Substitutions in an antibody Fv against a Deinococcaceae cupin domain

The target is a cupin type-2 domain-containing protein from Deinococcaceae: MEKLSVDFSSASSFRALPATVGMLTFTAGTRLPAQGVSVHAQDEVSFILKGELRATSGGESWTLREGDVTLIPAGEEHWADVVSDVTLCYVLLERPTERNAP

The starting Fv: VH: QVQLVQSGGGVVQPRRSLRLSCAASGFTEPPYLEHWVRQAPGKGLEWVAVILVDEDAIYYADSVKGRFTVSRDNSKNTLYLQMNSLRAEDTSVYYCARRSTDNTSTPPVPKISETWGQGTLVTVSS VL: QPVLTQPPSASGSPGQRVTISCSGSSSSIRPSSANWYQQLPGTAPKLLIYSSNQRPSGVPDRFSGSKSGTSASLAISGLQSEDEAVYYCAAPDRRRRFVVVFGGGTKLTVL

Predicted complex (target, then binder):
């Protein structure tokens, strides 16, 4: 059994193919990402375990709180402001990639 | 001020190779998304490849997968499209494009800008 | 093969409002990530709308985007002669490998 702890006494993420599961904390006043917007090829499911954030995704804005579950689809541009200290768990659903590694 | 300057097009025979270049200049903000898009003469736009910079990941259209390869030389701020095993249906104007956020230090909401190159004609003809 | 369907043409008189539709063939097309592009004759495309309804810097507010179900729409109000162009929608398809799909384009004529 692999476990993610809210105190991060173990790893912050693990893989369960085709998914990556992780846990993150953010302090109030943090902008996610620090600059600009995020976009990724994975569907992202997030579970808000504690706190509050104001998210904008796909041109819509949401206030997210403890107990909320979200899906950000692949290719959707998004960003957020952390209103109060947040702990969340996320699941990234992996897709095959083709890349030229340098 | 900001621009993408493309080069490397021309007329080539089928099954040959060609490399397109897309040189960026004047940018103060890094990209988060880059893409190659093509347009056959008199036709619509077709996606070729997208680069998701934060993921360091490249995704290709099925029509070019295994034949086309994207690479970047960060020291020259230049994006490349290597086109191998060219076919007549690859004849198109090829565009590179780059999406970045405007400076977010002033407004609380991110603004996006997208810059396109001028296009490069590739003709695959026997 | 996912398809984004646009009307092949649209028209309007100066000062009028025109709406261009973009319909996905399946639920795997995500209109919340829809982009709209303007291509003037002989030029590269220009981004008008991203994230279904957001305008880049320098795009006038008479261009607006919206979504409903698997469809996206571009609205152009206060139509001007320089709006005569081909308009493309584009969106990611998440059904299989990550791909981006363009609509066939809509040729807008200003009468």
């Amino acid at each position: 059994m692999e476990k993610l702890s809210v105190d991060f006494s173990s790893a912050s993420s693990f893989r369960a193919l085709p998914a990556t599961v992780g846990m993150l904390t953010f302090t109030a006043g943090t902008r996610l990402p620090a600059q600009g917007v995020s976009v990724h090829a994975q569907d992202e499911v997030s579970f808000i375990l504690k706190g509050e954030l104001r998210a904008t995704s796909g041109g819509e804005s949401w206030t997210l709180r403890e107990g909320d579950v979200t899906l950000i689809p692949a290719g959707e541009e998004h960003w957020a402001d952390v209103v109060s200290d947040v702990t969340l768990c996320y699941v990234l659903l992996e897709r095959p990639t083709e890349r030229n590694a340098p | 001020q900001v621009q993408l300057v493309q080069s490397g097009g021309g007329v080539v025979q089928p099954r040959r190779s060609l490399r397109l270049s897309c040189a960026a200049s004047g940018f103060t903000e890094p990209p988060y998304l880059e893409h190659w898009v093509r347009q056959a003469p008199g036709k619509g736009l077709e996606w070729v490849a997208v680069i998701l910079v934060d993921e360091d990941a490249i995704y290709y259209a099925d029509s070019v997968k295994g034949r086309f390869t994207v690479s970047r030389d960060n020291s020259k701020n230049t994006l490349y499209l290597q086109m191998n095993s060219l076919r007549a249906e690859d004849t198109s104007v090829y565009y590179c494009a780059r999406r970045s956020t405007d400076n977010t230090s002033t407004p609380p909401v991110p603004k996006i800008s997208e810059t396109w190159g001028q296009g490069t004609l590739v003709t695959v003809s026997s | 093969q996912p398809v984004l369907t646009q009307p092949p043409s649209a028209s309007g008189s100066p000062g009028q409002r025109v709406t261009i539709s973009c319909s996905g063939s399946s639920s795997s097309i995500r209109p919340s990530s829809a982009n709209w592009y303007q291509q003037l004759p002989g030029t590269a495309p220009k981004l008008l709308i991203y994230s279904s309804n957001q305008r880049p810097s320098g795009v006038p507010d008479r261009f607006s985007g919206s979504k409903s179900g698997t469809s996206a729409s571009l609205a152009i109000s206060g139509l001007q002669s320089e709006d005569e162009a081909v308009y493309y929608c584009a969106a990611p398809d998440r059904r299989r490998r990550f791909v981006v799909v363009f609509g066939g384009g809509t040729k807008l004529t200003v009468l």

Binder residues are marked HC (heavy chain) or LC (light chain), and unmarked residues belong to the target. Numbering runs sequentially along each chain and follows no antibody scheme. All structures here are computed, and every outcome reflects a predicted interface score, with no affinity ever measured.

The site consists mostly of loops. The target's G36, V37 and V39, with nearby W79, meet CDR-H3 and HC Y32, while H40 and A41 face CDR-H2. The loop from P73 to E76 and the turn at G58 and G59 face the light chain. Acidic residues are spread across the site: D43, E60, E76, E77 and, in the C-terminal tail, E98. A script chooses the substitutions, and each mutant is made from and compared with the best design so far.

1. HC T101→A scores above the starting design. This CDR-H3 threonine lies against G36 and V37, and alanine keeps only the G36 contact. Elsewhere, HC K65 loses its salt bridge to E98 and HC V109 leaves W79. The gain therefore does not come from added contact. One possibility is that a small nonpolar side chain sits more easily against the glycine than a branched one bearing a hydroxyl. The alanine is carried forward.

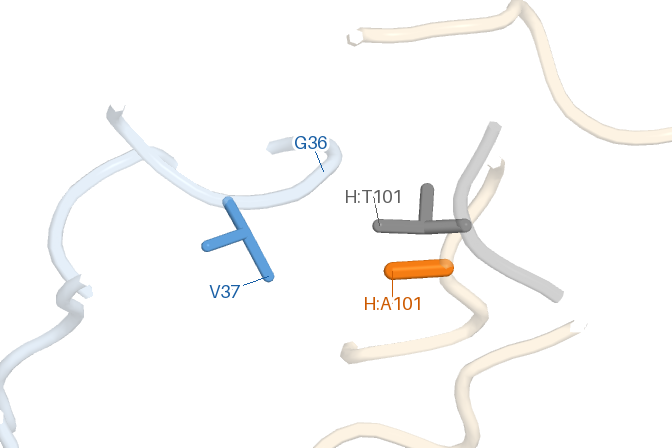
HC T101→A beside G36 and V37, with the old side chain in gray, the new one in orange and target residues in blue. Throughout, dashed lines are the polar contacts of just the one model drawn; the text counts only contacts that most of the models share.

2. HC P110→Y scores far below the best design so far. The proline rests against V37 and W79, and with tyrosine the complex can no longer be modelled reliably. Proline offers a compact hydrophobic ring and also restricts the CDR-H3 backbone. Tyrosine may be too large for this spot, may loosen the loop, or both.

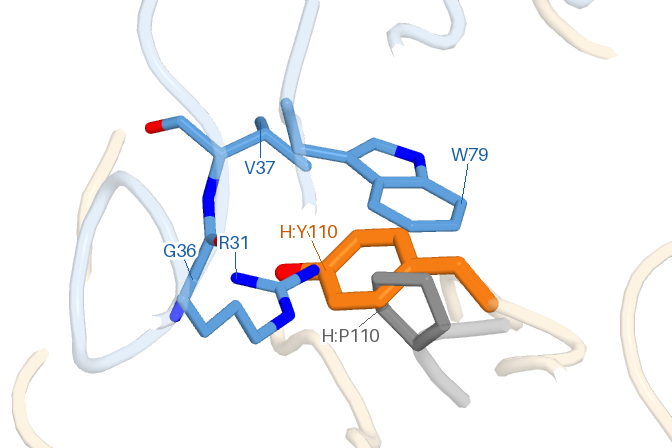
HC P110→Y with the target's R31, G36, V37 and W79.

3. LC R94→W leaves the score about level. The CDR-L3 arginine forms a salt bridge with D43. Tryptophan instead lies against D43 and A74 and hydrogen-bonds to R95 through its own backbone, while HC P108 gains contact with R31. The new surface contact appears to make up for the lost charge pair and no more, so arginine stays.

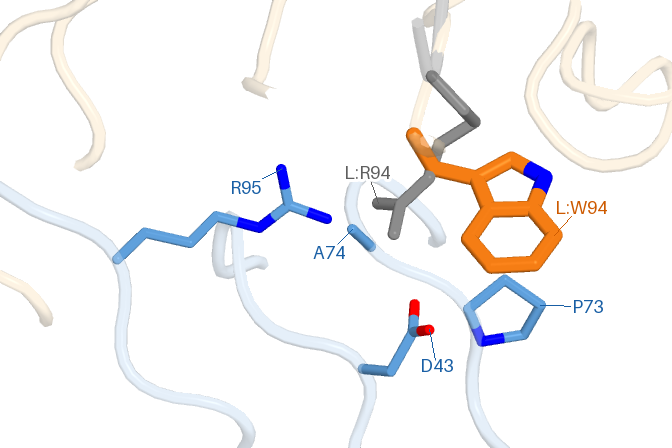
LC R94→W with the target's D43, P73, A74 and R95.

4. With HC A101→S, the score falls below the best design so far. Serine touches G36 just as alanine does, and the mutant even gains contact between HC V109 and W79 and a hydrogen bond from LC S51 to E77. These contacts do not account for the drop. However, serine and threonine both carry a hydroxyl with no hydrogen bond to the target, and both score below alanine, which suggests that this position prefers to be nonpolar.

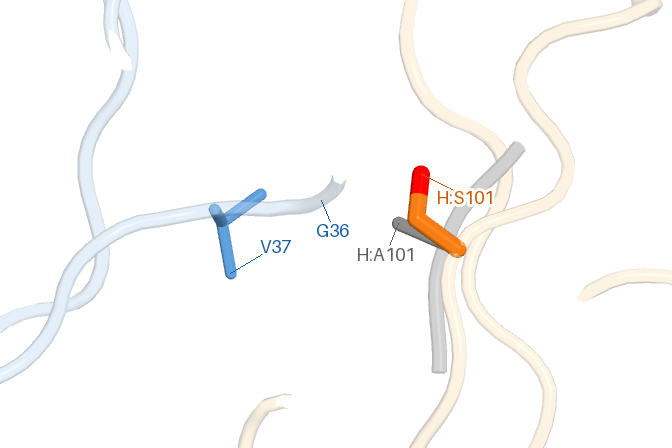
HC A101→S beside the target's G36 and V37.

5. HC Y32→L, HC P107→T and LC R96→K together score far below the best design so far. No dependable binding arrangement emerges. Of the replaced residues, only HC Y32 has persistent contacts: it lies across G36, V37, V39 and E77 and hydrogen-bonds to E77. Leucine has neither the flat ring nor the hydroxyl, making it the likeliest cause, although the other substitutions cannot be excluded.

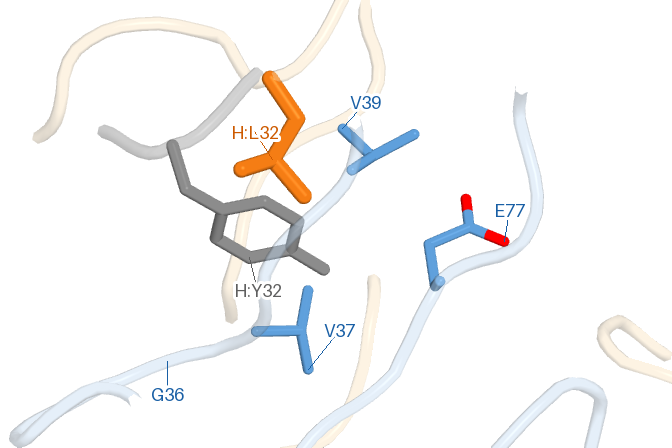
HC Y32→L with the target's G36, V37, V39 and E77.

6. Pairing HC Y32→L with LC S33→A gives a score far below the best design so far. The placement of the Fv is again uncertain. Besides giving up the tyrosine, this mutant removes the CDR-L1 hydroxyl at a position that hydrogen-bonds to the G75 backbone. The same outcome with different partners strengthens the case that HC Y32 matters, without isolating it. The serine is retained as well.

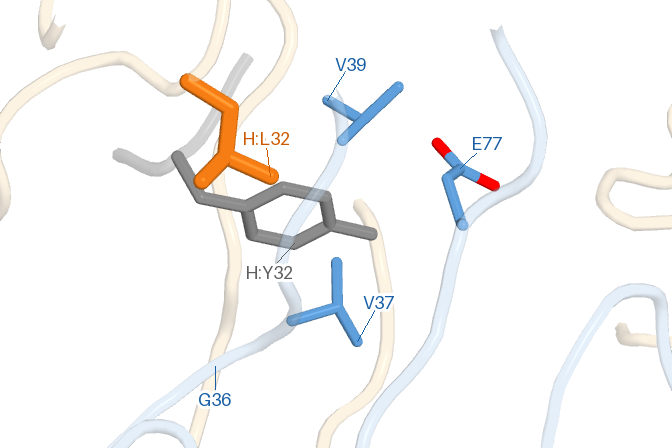
HC Y32→L and the target residues G36, V37, V39 and E77.

7. HC R99→H with LC F98→L scores far below the best design so far. HC R99 forms a salt bridge with E77, and LC F98 sits against A41 and G75. The mutant has no trustworthy model from which to read new contacts. Histidine is shorter than arginine and mostly uncharged at neutral pH, so it would be a poor replacement in the salt bridge, while leucine offers less surface than phenylalanine. This mutant alone cannot separate those effects.

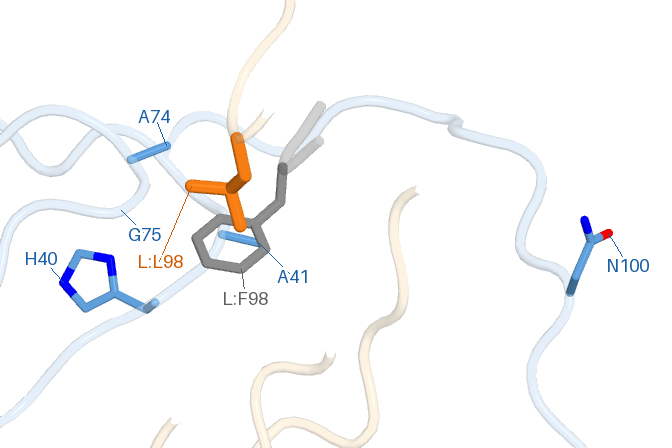
LC F98→L with the target's H40, A41, A74, G75 and N100.

8. The combination of HC E55→Q, HC I58→V and LC V99→R scores above the best design so far. In CDR-H2, glutamine keeps the glutamate's contacts with H40 and the A41 backbone and adds a hydrogen bond to Q42. An amide can both donate and accept hydrogen bonds, which suits this polar loop. HC I58 only grazes N100 and P102, and neither HC V58 nor LC R99 makes lasting contact. Nearby, LC S33 gains a hydrogen bond to the E76 backbone, LC P92 meets G75 and LC F98 reaches A74. The Fv also becomes more positive, which may help at an acidic site. No single substitution can be credited, and all three are carried forward.

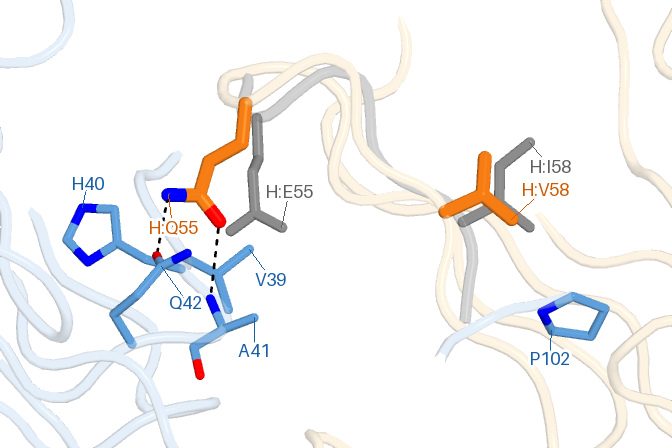
HC E55→Q and HC I58→V with the target's V39, H40, A41, Q42 and P102.

9. LC R96→G makes little difference to the score. In the best design so far, this CDR-L3 arginine lies against E98 and forms a salt bridge with it. Glycine only brushes R95 and P96, but the backbone of LC D93 gains a hydrogen bond to R95. The salt bridge to the tail seems dispensable, or at least easily offset. The substitution is not kept.

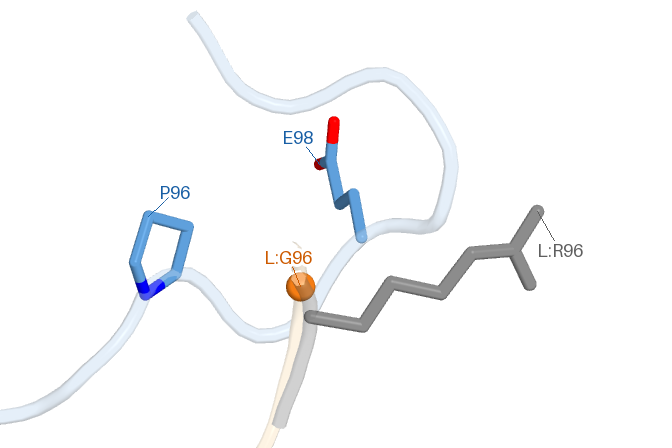
LC R96→G near the target's P96 and E98.

10. LC N53→Y scores below the best design so far. The CDR-L2 asparagine has only slight contact with G59, whereas tyrosine lies against G59 and hydrogen-bonds to E60. The contacts look richer and so leave the lower score unexplained. Filling this edge of the interface with a ring brings no predicted benefit.

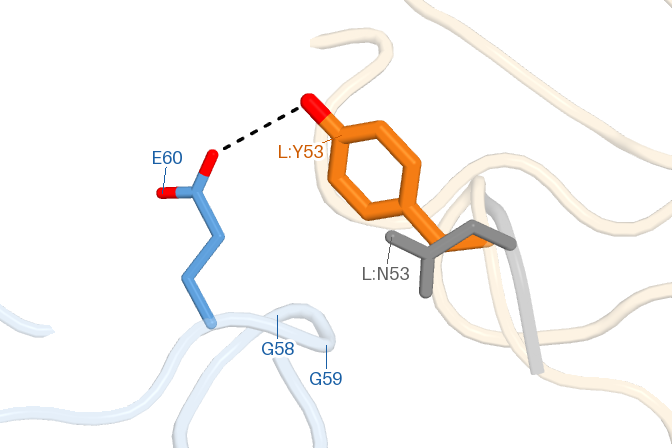
LC N53→Y with the target's G58, G59 and E60.

11. LC F98→L, on its own, comes in below the best design so far. Phenylalanine covers A41, A74 and G75, while leucine reaches only A41 and G75. LC S33 also loses its hydrogen bond to the E76 backbone, and new contacts of HC V109 with W79 and HC I112 with V37 do not compensate. In this arrangement the broad ring probably covers the shallow alanine and glycine surface better. The drop is smaller than in mutant 7, which points toward HC R99→H as a contributor there, though the backgrounds differ.

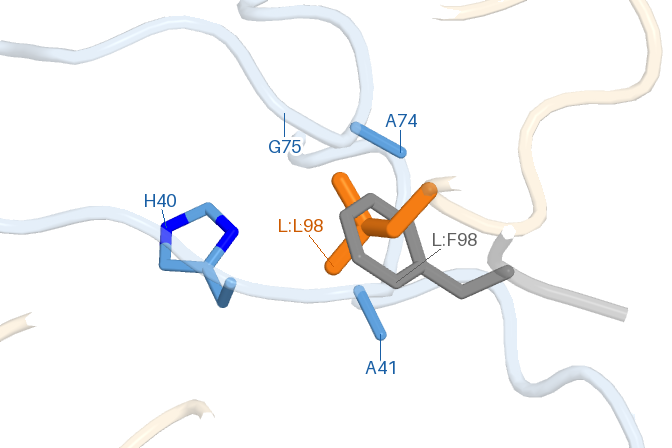
LC F98→L with the target's H40, A41, A74 and G75.

12. HC P110→D and LC S51→K together put the score far below the best design so far. The prediction does not settle on a credible complex. Aspartate brings a charge to the position facing hydrophobic V37 and W79, and lysine puts a long, charged side chain where a small serine meets G58. Either could be responsible, but the result agrees with mutant 2 in favoring proline at HC 110.

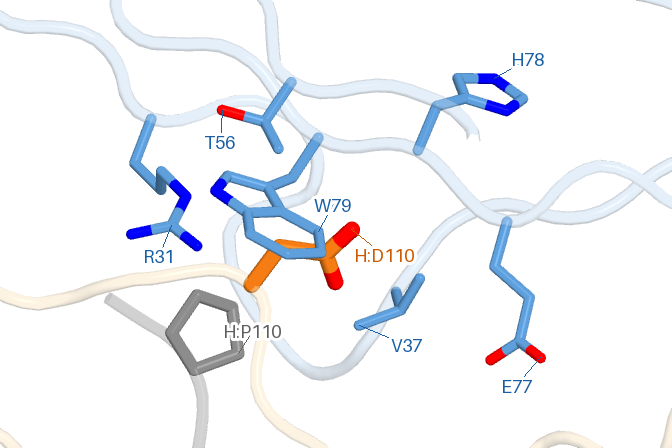
HC P110→D, with the mutant laid onto the earlier design's pose, and the target's R31, V37, T56, E77, H78 and W79.

13. HC V109→P scores far below the best design so far. Valine makes only glancing contact with R31, and proline gains contact with W79. HC N103 picks up contacts with G36 and the P33 backbone, and HC Y60 meets N100. Across the interface, however, LC S33 loses its hydrogen bonds to the G75 and E76 backbone, and LC R94 loses its bond to R95. The substitution creates an unbroken run of prolines from HC P107 to HC P110, which may reshape CDR-H3 and disturb how the light chain sits.

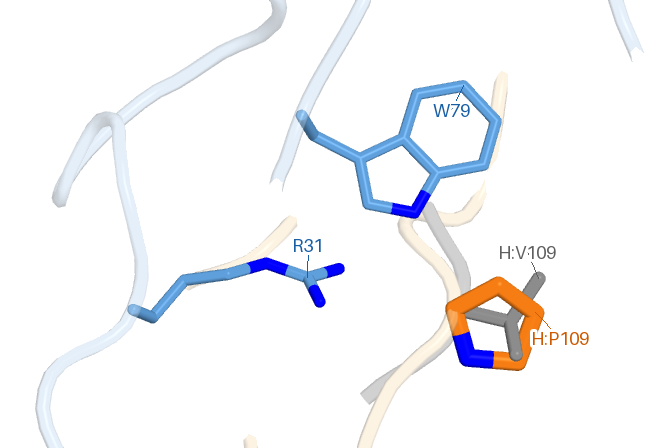
HC V109→P with the target's R31 and W79.

14. For LC R30→G, the score is below the best design so far. The CDR-L1 arginine leans against P73, and glycine has no side chain to replace that contact. HC Q55 also trades its hydrogen bonds with A41 and Q42 for one to the V39 backbone, while HC V109 meets W79 and LC R97 meets E98. Lost contact, lost positive charge and a more flexible loop could each contribute.

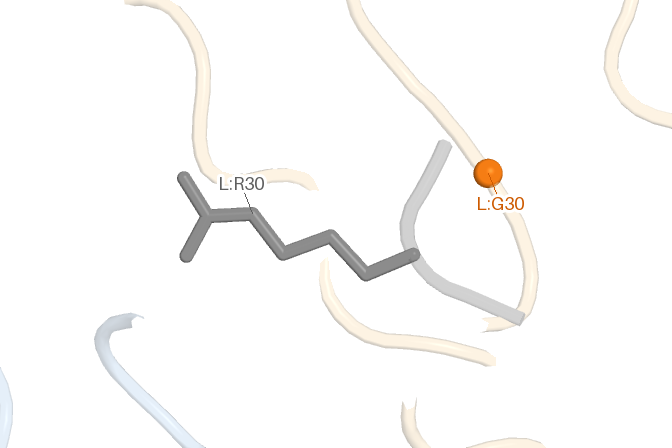
LC R30→G, with the old binder laid onto the new pose and no target residue close enough to be drawn.

15. HC N103→H combined with LC F98→A scores far below the best design so far. Histidine reproduces the asparagine's contacts, touching Q35 and hydrogen-bonding to the backbone of A34 and G36. Alanine, in contrast, hardly reaches A41, A74 or G75. LC R30 leaves P73 and LC S33 loses its bonds to G75 and E76, with gains by HC V109 at W79 and LC R97 at R95. The gap left at LC 98 is the more plausible cause, though it is not tested alone.

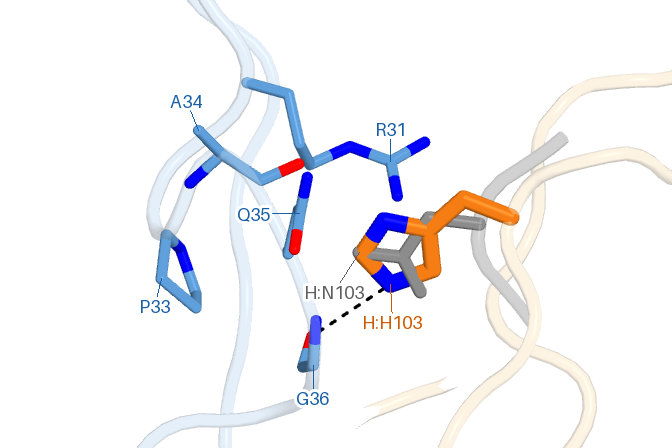
HC N103→H with the target's R31, P33, A34, Q35 and G36.

16. HC D102→Y, HC P107→T and LC S33→A as a set score below the best design so far. HC D102 has no lasting target contact, and the tyrosine only skims Q35 and G36. Neither residue at HC 107 engages the target. The Fv shifts, and LC A33 lies against G58 where the serine had hydrogen-bonded to the G75 and E76 backbone. Contacts form between HC L33 and V39, HC A101 and V37, and HC N103 and R31. Those of HC Y59 with A41, LC R30 with P73 and LC S32 with E76 disappear. With so much rearranged, the drop cannot be assigned to one substitution.

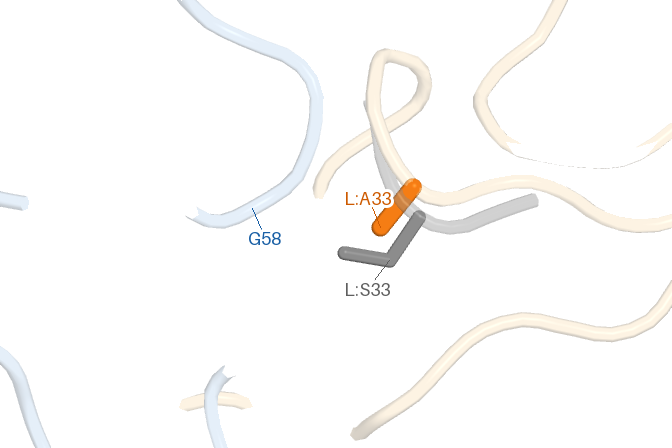
LC S33→A beside the target's G58, with the old binder laid onto the new pose.

17. HC D102→Y with LC F98→L scores above the best design so far. The tyrosine only grazes G36, but the Fv shifts, and leucine now reaches A41, A74 and G75 as phenylalanine did. HC L33 meets V39, and the backbone of HC V58 hydrogen-bonds to T97 and the E98 backbone. CDR-L1 gives up the contacts of LC R30 with P73, LC S32 with E76 and LC S33 with G75. Since LC F98→L alone lowers the score in this same background, adding HC D102→Y makes the difference. It may act by favoring the shifted arrangement or by removing a negative charge, and its effect alone is unknown. Both substitutions are kept.

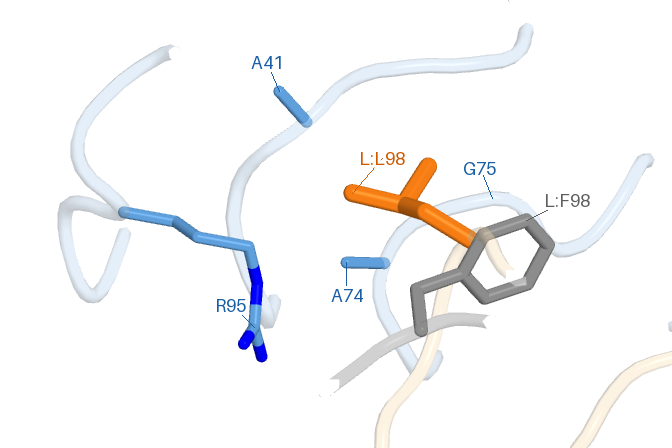
LC F98→L with the target's A41, A74, G75 and R95, with the old binder laid onto the new pose.

Mutant 17 is the best design overall. It scores far above the start and its interface is predicted with confidence. It carries HC E55→Q, HC I58→V, HC T101→A, HC D102→Y, LC F98→L and LC V99→R.

The final Fv: VH: QVQLVQSGGGVVQPRRSLRLSCAASGFTEPPYLEHWVRQAPGKGLEWVAVILVDQDAVYYADSVKGRFTVSRDNSKNTLYLQMNSLRAEDTSVYYCARRSAYNTSTPPVPKISETWGQGTLVTVSS VL: QPVLTQPPSASGSPGQRVTISCSGSSSSIRPSSANWYQQLPGTAPKLLIYSSNQRPSGVPDRFSGSKSGTSASLAISGLQSEDEAVYYCAAPDRRRRLRVVFGGGTKLTVL

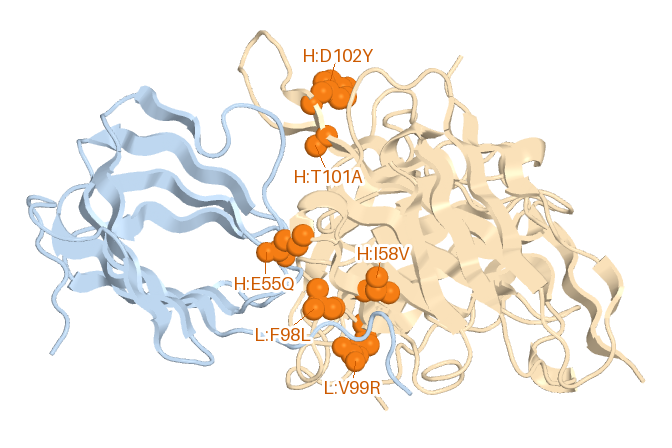
The whole final complex, with the target in pale blue, the binder in pale orange and side chains that differ from the start as orange spheres.

The predictions favor compact, largely nonpolar coverage of the target's G36, V37, V39 and W79. That means alanine at HC 101, proline at HC 110 and tyrosine at HC 32, with HC N103 hydrogen-bonding to the adjacent backbone. E77 is met by a hydrogen bond from HC Y32 and a salt bridge from HC R99, although neither residue is tested alone. The surface formed by A41, A74 and G75 calls for a sizeable hydrophobic side chain at LC 98: phenylalanine, or leucine when HC Y102 is present. Glutamine at HC 55 fits the polar groups from H40 to Q42.

Around this core, the final model pairs target acids with basic residues: E60 with LC R30, D43 with LC R97, and E98 with HC K65 and LC R99. The HC strand from D56 to Y60 runs along the target's tail, and LC S32 and LC S33 hydrogen-bond to the G58 backbone. These outer contacts vary between models and deserve less trust, and removing the charge at LC 94 or LC 96 changes little.

The predictions argue against a hydroxyl at HC 101, a bulky or charged replacement at HC 110, proline at HC 109, tyrosine at LC 53, glycine at LC 30 and a side chain as small as alanine at LC 98. They favor preserving the fit of the central loops over simply adding contacts.